A Nanobody for the Pop8-like Domain Protein of Allomyces macrogynus

The only tryptophan in this target lies in the site where the nanobody is modelled to bind, among helix residues that are mostly small or oily, with a few polar ones between them. The target is the Ribonucleases P/MRP subunit Pop8-like domain-containing protein from Allomyces macrogynus. Structures and outcomes alike are computed: each verdict below reports how a structure prediction model sees the interface, not what a laboratory measured.

Target sequence: MALAVTVNAANQGTYLNIKLSRPLELLELRQLIHAAATDSLGVLGGAINVDILKFRGDMAVLRIPSDHAQQLWAALSMVTSFQDTPIKIVATARDSLLLGLSAAEPIQV

Starting nanobody sequence: DVQLVESGGGLVQPGGSLRLSCAASESIAGIKLMAWYRQGPGEQRELVAVINTDGNTNYADSVKGRFTISRDNAKNMVYLLMSNLRPEDTAVYYCNRLSGGPWGQGTQVTVSS

Folding the sequences together gives this model.
Amino acid sequence: MALAVTVNAANQGTYLNIKLSRPLELLELRQLIHAAATDSLGVLGGAINVDILKFRGDMAVLRIPSDHAQQLWAALSMVTSFQDTPIKIVATARDSLLLGLSAAEPIQV
Amino acid sequence: DVQLVESGGGLVQPGGSLRLSCAASESIAGIKLMAWYRQGPGEQRELVAVINTDGNTNYADSVKGRFTISRDNAKNMVYLLMSNLRPEDTAVYYCNRLSGGPWGQGTQVTVSS
Repeated sequence: MALAVTVNAANQGTYLNIKLSRPLELLELRQLIHAAATDSLGVLGGAINVDILKFRGDMAVLRIPSDHAQQLWAALSMVTSFQDTPIKIVATARDSLLLGLSAAEPIQV
Repeated sequence: DVQLVESGGGLVQPGGSLRLSCAASESIAGIKLMAWYRQGPGEQRELVAVINTDGNTNYADSVKGRFTISRDNAKNMVYLLMSNLRPEDTAVYYCNRLSGGPWGQGTQVTVSS
């Protein structure tokens, strides 16, 4: 009944909950994500479309194309500094259907 | 392109251990992130472990505490020490750079009672 009706096939992505060890501004978060992806995955990594769906100081929710999600998770989790200052990132994957985030509007950078 | 040859797989009982090796055809010293992936029957290839040039590591939740990735840049080798193996660890294991690229043939690990 309800489960069969929830086949929402179109906008599947992988969602990461991000916890930062210290707060960042939105532009800084965008720069950190781009730097981590580029540094670990190359120029094409920096071109991965990453949507920031929620961001509050030290917590964020990202939406990432599923075929790059494991790689970006790894790149972010291996970050040890940003702008010569230590930072740690804890990233966890979440089921988009349980979060209700599949249609969410990304935050403009 | 770096060619990669995985070895060290085999049949092992649950709770057992194996050490996988990955020999690279070229220097890996400049490759920031090396990784082990695995692919079980009928499954997509998944990331298992990652290691950077400084020796920092991270692991998928399913293997954390049981697997250890290491690299020897001088010998162009990457290793995966697997402990306390479970039937669900049965897969073909591949090494590569994190970003991917040409895959080797992999090495089969089978965990069976």

Numbering runs sequentially along each chain, so nanobody positions may differ from antibody numbering schemes. The tryptophan is target Trp73. Near it are target Ala74, Ser77 and Met78, while Ser40, Leu41, Gln70 and Gln71 complete the central surface. In the starting model, binder Leu33 (CDR1) rests on Ser40 and Met78. Val50 and Asn52 (CDR2) cover Met78, and Asn58 (CDR2) lies against Trp73 and hydrogen-bonds to Ser77. Leu98 (CDR3) sits on Leu41, Gln71 and Ala74, and its backbone hydrogen-bonds to Gln71, as does that of Ser99. Framework Leu47 contacts Gln70 and Trp73.

Each variant below carries two mutations and is compared with the best design so far.

1. The first variant combined K32N in CDR1 with N58S in CDR2. It is expected to hurt binding badly, and the starting design was kept. Lys32 had been only marginally in contact with target Asp39, while Asn58 covered Trp73 and hydrogen-bonded to Ser77. The model could not place the variant reliably, so there are no new contacts to compare. One possible factor is that asparagine lacks the positive charge lysine offers to Asp39.

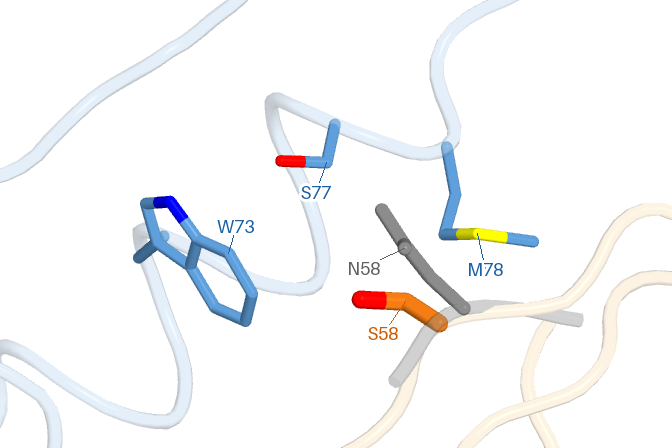
Close-up of N58S near target Trp73, Ser77 and Met78, with the old side chain gray, the new one orange and the target's residues blue. These views use one predicted model apiece and draw its polar contacts as dashes; the description keeps to bonds found in a majority of the models.

2. Next came L33Q in CDR1 with V50D in CDR2. The variant is far inferior by the score, and neither mutation was carried forward. Leu33 had rested on Ser40 and Met78, and Val50 on Met78. No trustworthy arrangement emerged for the replacements. Both exchange an oily side chain for a polar or charged one, which probably suits the nonpolar side chain of Met78 poorly.

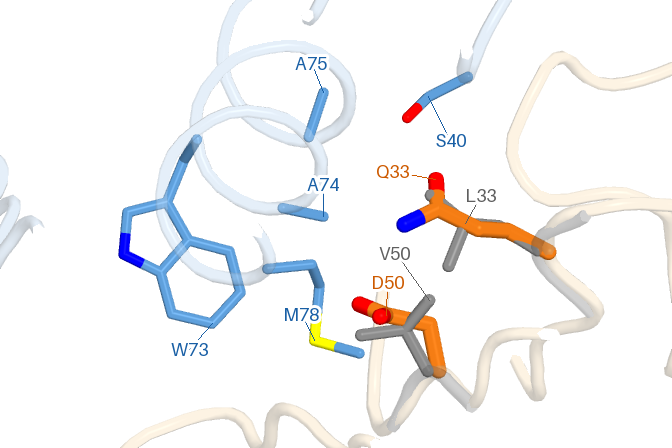
Close-up of L33Q and V50D, laid onto the earlier design's pose, near target Ser40, Trp73, Ala74, Ala75 and Met78.

3. This variant paired N56F with T57M, neighbors in CDR2. It comes out level with the best design so far, which therefore stayed in place. Asn56 had made only slight contact with Met78 and Thr80; Phe56 settled more firmly against Thr80. Position 57 remained at the margin of Met78 with either side chain. The contacts do not show why the fuller contact at 56 brought no predicted gain.

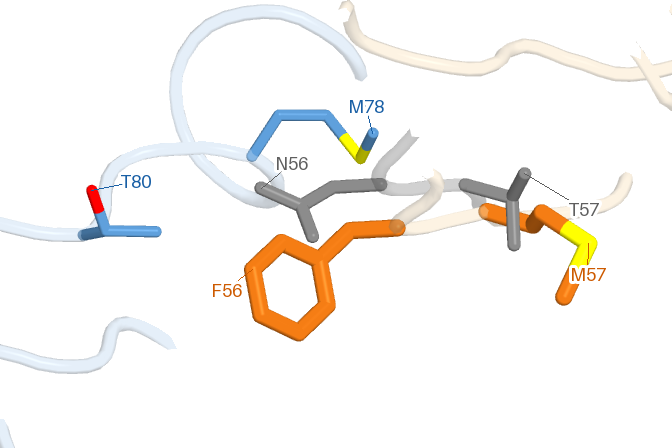
Close-up of N56F and T57M near target Met78 and Thr80.

4. N58Y in CDR2 was joined by L98V in CDR3. The result is a large predicted loss, and both mutations were dropped. Asn58 had contacted Trp73 and hydrogen-bonded to Ser77, while Leu98 covered Leu41, Gln71 and Ala74. The variant's placement was too uncertain to read. Tyrosine is much larger than asparagine and may not fit at 58, but the pairing leaves the share of each mutation open.

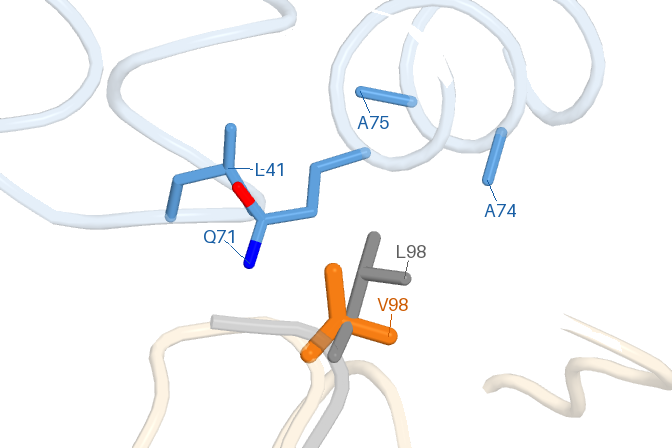
Close-up of L98V, laid onto the earlier design's pose, near target Leu41, Gln71, Ala74 and Ala75.

5. L33D in CDR1 and N52W in CDR2 were tried together. The variant ranks far lower, so the best design so far was unchanged. Leu33 had touched Ser40 and Met78, and Asn52 had also leaned on Met78. Again the model gave no dependable position for the new side chains. A negative charge at 33 is likely a poor partner for Met78, though the much larger Trp52 may also have contributed.

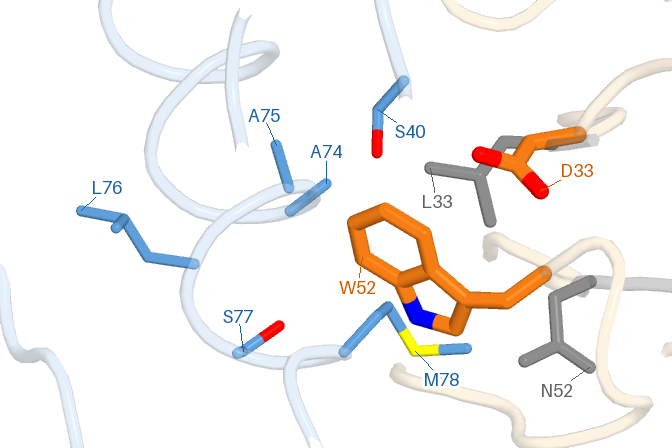
Close-up of N52W and L33D, laid onto the earlier design's pose, near target Ser40, Ala74, Ala75, Leu76, Ser77 and Met78.

6. T57Y in CDR2 was combined with L98I in CDR3. This variant is superior by the score, and it became the best design so far. Tyr57 still only grazed Met78, and Ile98 kept every contact of Leu98, including the backbone hydrogen bond to Gln71. The differences appeared elsewhere: Leu33 reached Ala74, Val50 reached Trp73, and Asn58 now packed against Ser77. These added contacts may account for the gain, but they cannot be assigned to either mutation.

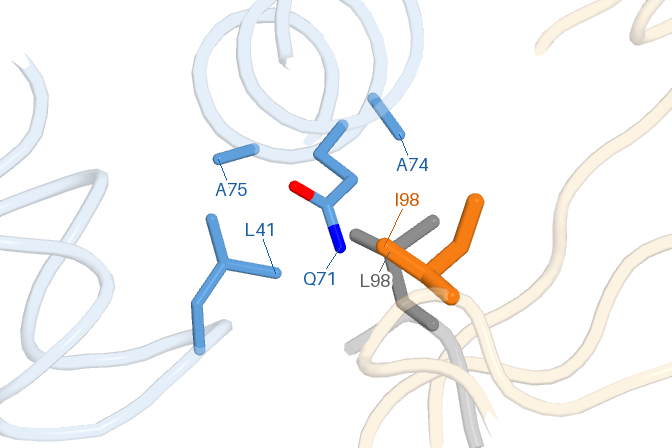
Close-up of L98I near target Leu41, Gln71, Ala74 and Ala75.

7. N58V was introduced along with I98L, which restored the original CDR3 residue. The variant comes out behind in the prediction, and neither mutation was retained. Val58 touched Trp73, Ala74, Ser77 and Met78, more residues than Asn58 had, but its side chain cannot replace the hydrogen bond to Ser77, a plausible cost. Leu98 matched the contacts of Ile98. Also lost were the salt bridge from Lys32 to Asp39, Leu33's contact with Ala74 and Val50's with Trp73.

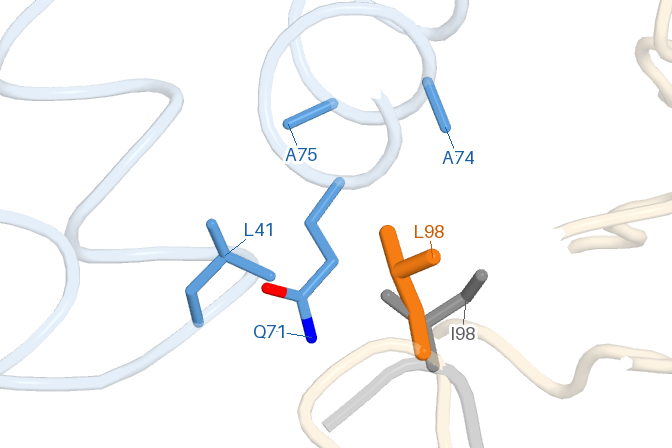
Close-up of I98L near target Leu41, Gln71, Ala74 and Ala75.

8. Two CDR2 mutations followed, V50P and N56V. Together they are expected to help, and both were carried forward. Pro50 held on to Trp73 and Ala74 and added Met78. Val56 packed against Met78, where Asn56 had only skimmed Met78 and Thr80. Nonpolar side chains at both positions probably suit Met78 better, although the two contributions were not separated.

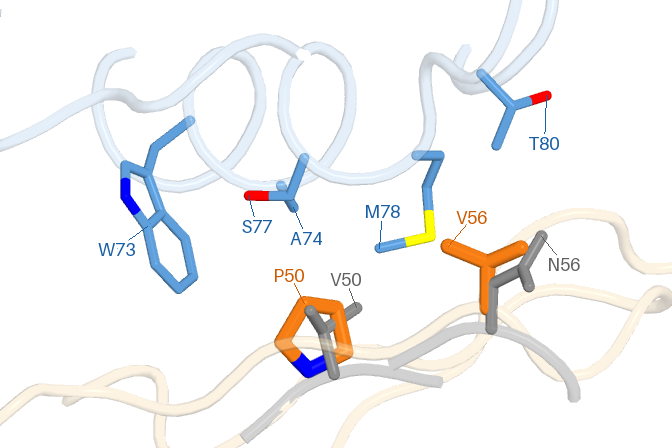
Close-up of V50P and N56V near target Trp73, Ala74, Ser77, Met78 and Thr80.

9. I51L and Y59L, both in CDR2, made up this variant. It ranks much lower than the best design so far, which remained in place. Ile51 had brushed Met78, whereas Leu51 had no lasting target contact; position 59 stayed at the edge of Trp73. The whole pose moved, and Asn52 lost Met78 while Ile98 lost Ala74. The contacts do not reveal which mutation caused the shift.

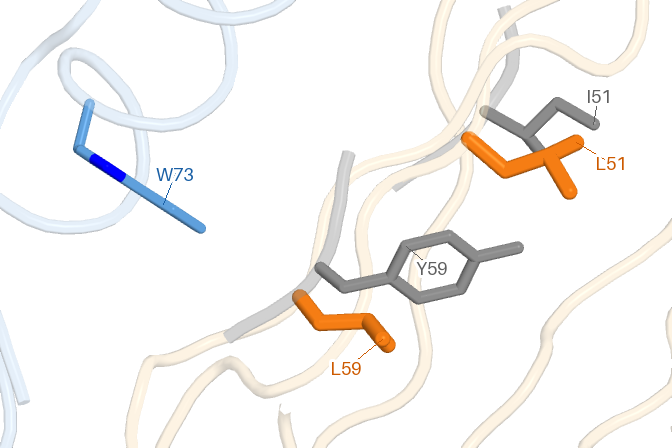
Close-up of Y59L and I51L near target Trp73.

10. V56S in CDR2 was tested with I98L in CDR3. A large loss is predicted, and the existing design was kept. Ser56 made only faint contact with Met78, which Val56 had covered; serine is smaller and more polar, a likely disadvantage there. Leu98 reproduced the contacts of Ile98. Ser99 gained Leu41, but Leu33 lost Ala74, Asn52 lost Met78, and Asn58 no longer packed against Ser77.

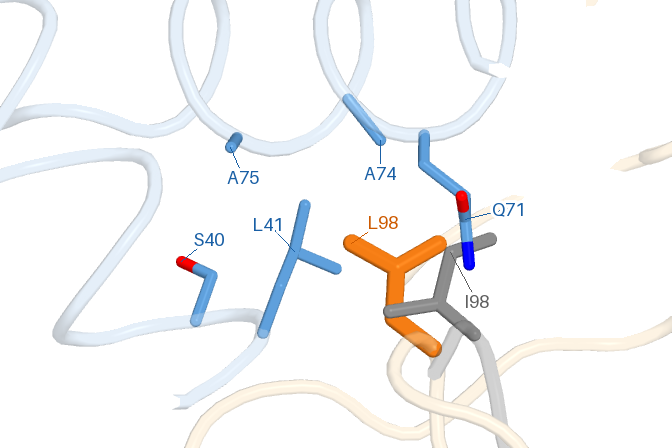
Close-up of I98L near target Ser40, Leu41, Gln71, Ala74 and Ala75.

11. N52Y and V56F placed two aromatic residues in CDR2. The variant is far inferior by the score, and both mutations were set aside. Asn52 and Val56 had each rested on Met78, but the variant's own contacts could not be established with confidence. Two much larger side chains may crowd this shared patch, though which matters more is unknown.

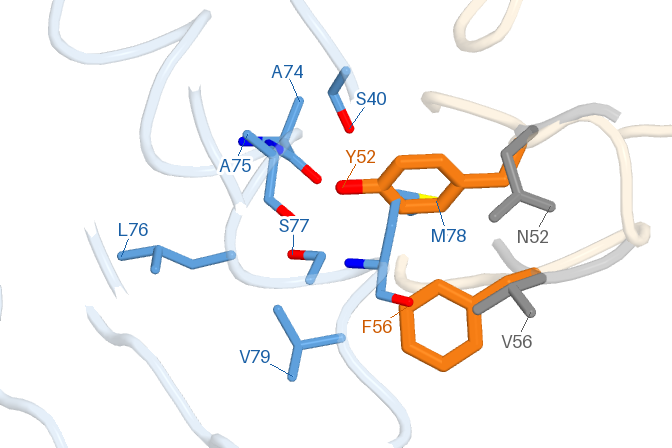
Close-up of V56F and N52Y, laid onto the earlier design's pose, near target Ser40, Ala74, Ala75, Leu76, Ser77, Met78 and Val79.

12. P50L was paired with Y59K, again in CDR2. The prediction puts this variant far behind, and the best design so far did not change. Leu50 touched the same Trp73, Ala74 and Met78 as Pro50, and Lys59 stayed as peripheral to Trp73 as Tyr59 had been. The listed contacts are essentially the same, so they do not explain the drop.

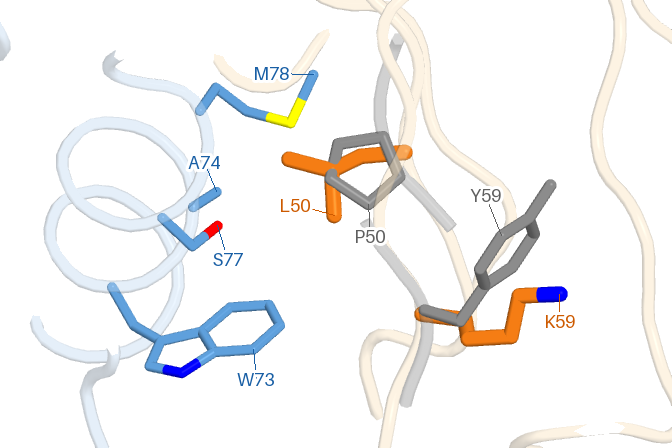
Close-up of P50L and Y59K near target Trp73, Ala74, Ser77 and Met78.

13. P50L returned, this time with Y59H. The pair is expected to hurt binding severely, and it was not adopted. Leu50 again matched proline's contacts, while His59 had no lasting hold on the target. Ser99 gained Leu41 and a backbone hydrogen bond to Gln71. Against that, Asn58 lost its packing on Trp73 and Ser77 and its hydrogen bond to Ser77, which may explain part of the loss.

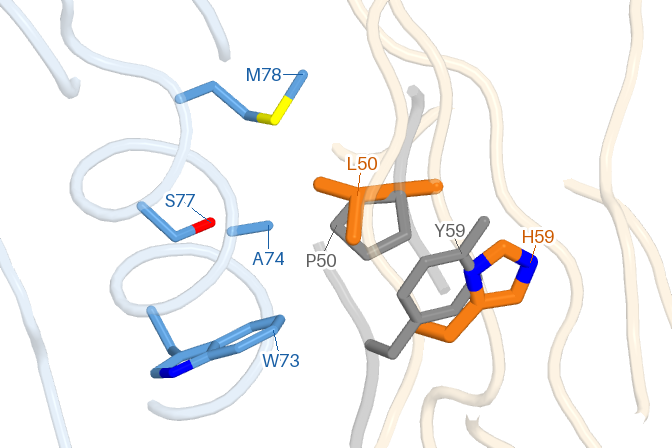
Close-up of P50L and Y59H near target Trp73, Ala74, Ser77 and Met78.

14. L33Y in CDR1 was combined with N52D in CDR2. This variant ranks far lower, leaving the previous design in use. Leu33 had been against Ala74 and Met78, and Asn52 against Met78. No reliable binding arrangement was predicted for the replacements. Placing a negative charge at 52, close to nonpolar Met78, is one likely problem, but the bulkier Tyr33 cannot be excluded.

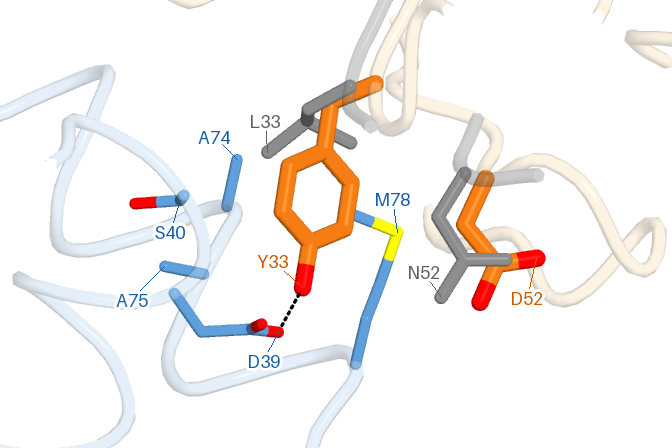
Close-up of L33Y and N52D near target Asp39, Ser40, Ala74, Ala75 and Met78.

15. Two neighboring CDR3 residues changed here, through I98A and S99M. The variant comes out ahead in the prediction, and it became the best design so far. Ala98 kept only light contact with Leu41 and Gln71, but Met99 spread over Leu41, Leu44, Gly45 and Gln71, where Ser99 had made little contact. Tyr37 gained a hydrogen bond to Gln71 and Arg45 a backbone one to Gln70, while Leu47 lost Trp73. Methionine's long, oily side chain probably suits the two leucines.

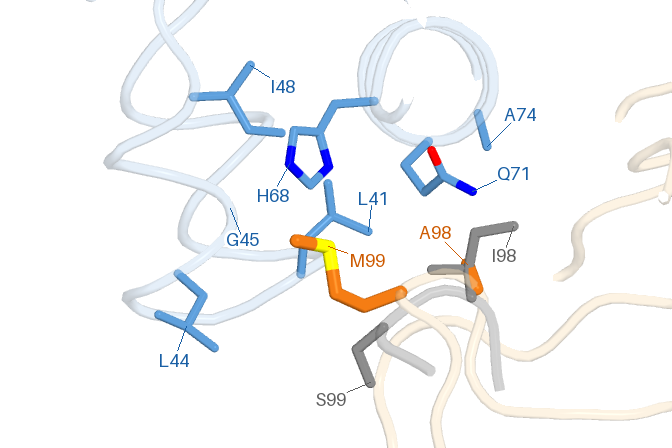
Close-up of S99M and I98A near target Leu41, Leu44, Gly45, Ile48, His68, Gln71 and Ala74.

16. N58I in CDR2 was joined by A98P in CDR3. The predicted loss is large, and neither mutation was kept. Ile58 still covered Trp73 and Ser77, but its side chain cannot make the hydrogen bond to Ser77, which may have counted against it. Pro98 packed against Gln71, Leu47 regained Trp73, and Met99 added Ile48. Meanwhile, Leu33 lost Ser40 and Ala74, and Tyr37 lost its hydrogen bond to Gln71.

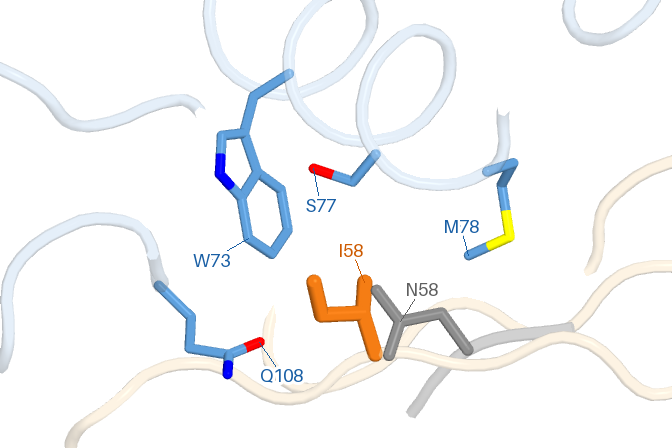
Close-up of N58I near target Trp73, Ser77, Met78 and Gln108.

17. P50I and N52F were made together in CDR2. The variant is much inferior by the score, so the best design so far stood. Pro50 had touched Trp73, Ala74 and Met78, and Asn52 had touched Met78. The model was too unsure of the new complex for its contacts to be interpreted. Phenylalanine is considerably larger than asparagine and may be hard to fit at 52, but Ile50 could share the blame.

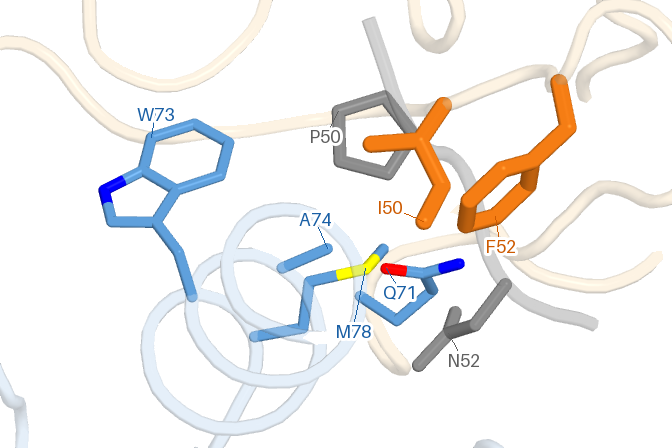
Close-up of P50I and N52F near target Gln71, Trp73, Ala74 and Met78.

18. K32N appeared once more, now with N58K. It is expected to weaken binding greatly, and both mutations were rejected. Lys32 had formed a salt bridge with Asp39 and touched Ser40; Asn58 had packed on Trp73 and Ser77 and hydrogen-bonded to Ser77. The predicted placement was again unreliable. Uncharged Asn32 cannot form that salt bridge, a likely part of the loss, while the effect of Lys58 remains unseparated.

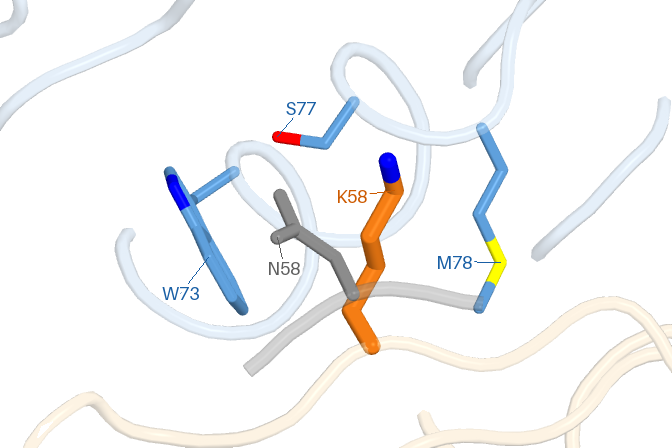
Close-up of N58K near target Trp73, Ser77 and Met78.

Final nanobody sequence: DVQLVESGGGLVQPGGSLRLSCAASESIAGIKLMAWYRQGPGEQRELVAPINTDGVYNYADSVKGRFTISRDNAKNMVYLLMSNLRPEDTAVYYCNRAMGGPWGQGTQVTVSS

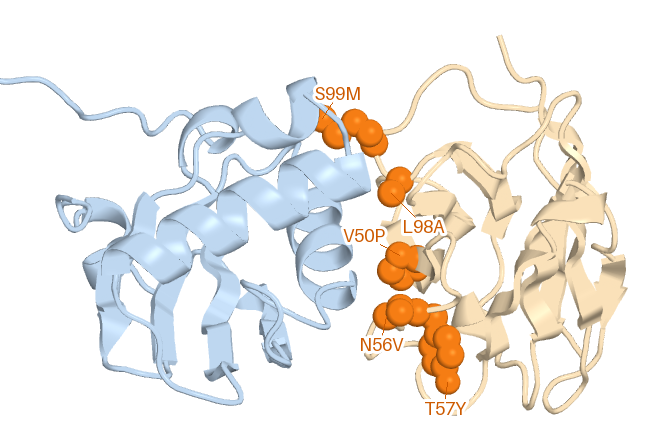
The whole final complex, with the target pale blue, the binder pale orange and the side chains that differ from the start shown as orange spheres.

The overall best is the variant with I98A and S99M, which also carries T57Y, V50P and N56V from earlier steps. It ranks far higher than the starting design, and its interface is predicted with confidence, though whether it truly binds is unknown.

For this target, the predictions favor nonpolar side chains facing Met78 and its neighbors. Leucine at 33 outranked glutamine, aspartate and tyrosine. Proline at 50 entered with a gain, and the variants replacing it with leucine or isoleucine fell behind. Valine at 56 is favored over serine, with phenylalanine also doubtful there. In CDR3, a long, oily methionine at 99 beside a small alanine at 98 came out best as a pair, reaching Leu41 and Leu44.

Polar and charged groups appear useful where they have a partner. Lys32 can pair with Asp39, and both variants that removed it fell far behind. Asn58 combines contact with Trp73 and a hydrogen bond to Ser77; serine, tyrosine, valine, isoleucine and lysine all ranked lower there. Asn52 is best left alone, since aromatic residues and aspartate both fared badly, as did every replacement of Tyr59. What to avoid, then, is negative charge beside Met78, bulky aromatics at 52, and the loss of the partners for Asp39 and Ser77. Because mutations always came in pairs, these remain preferences of the model, not proven effects of single residues.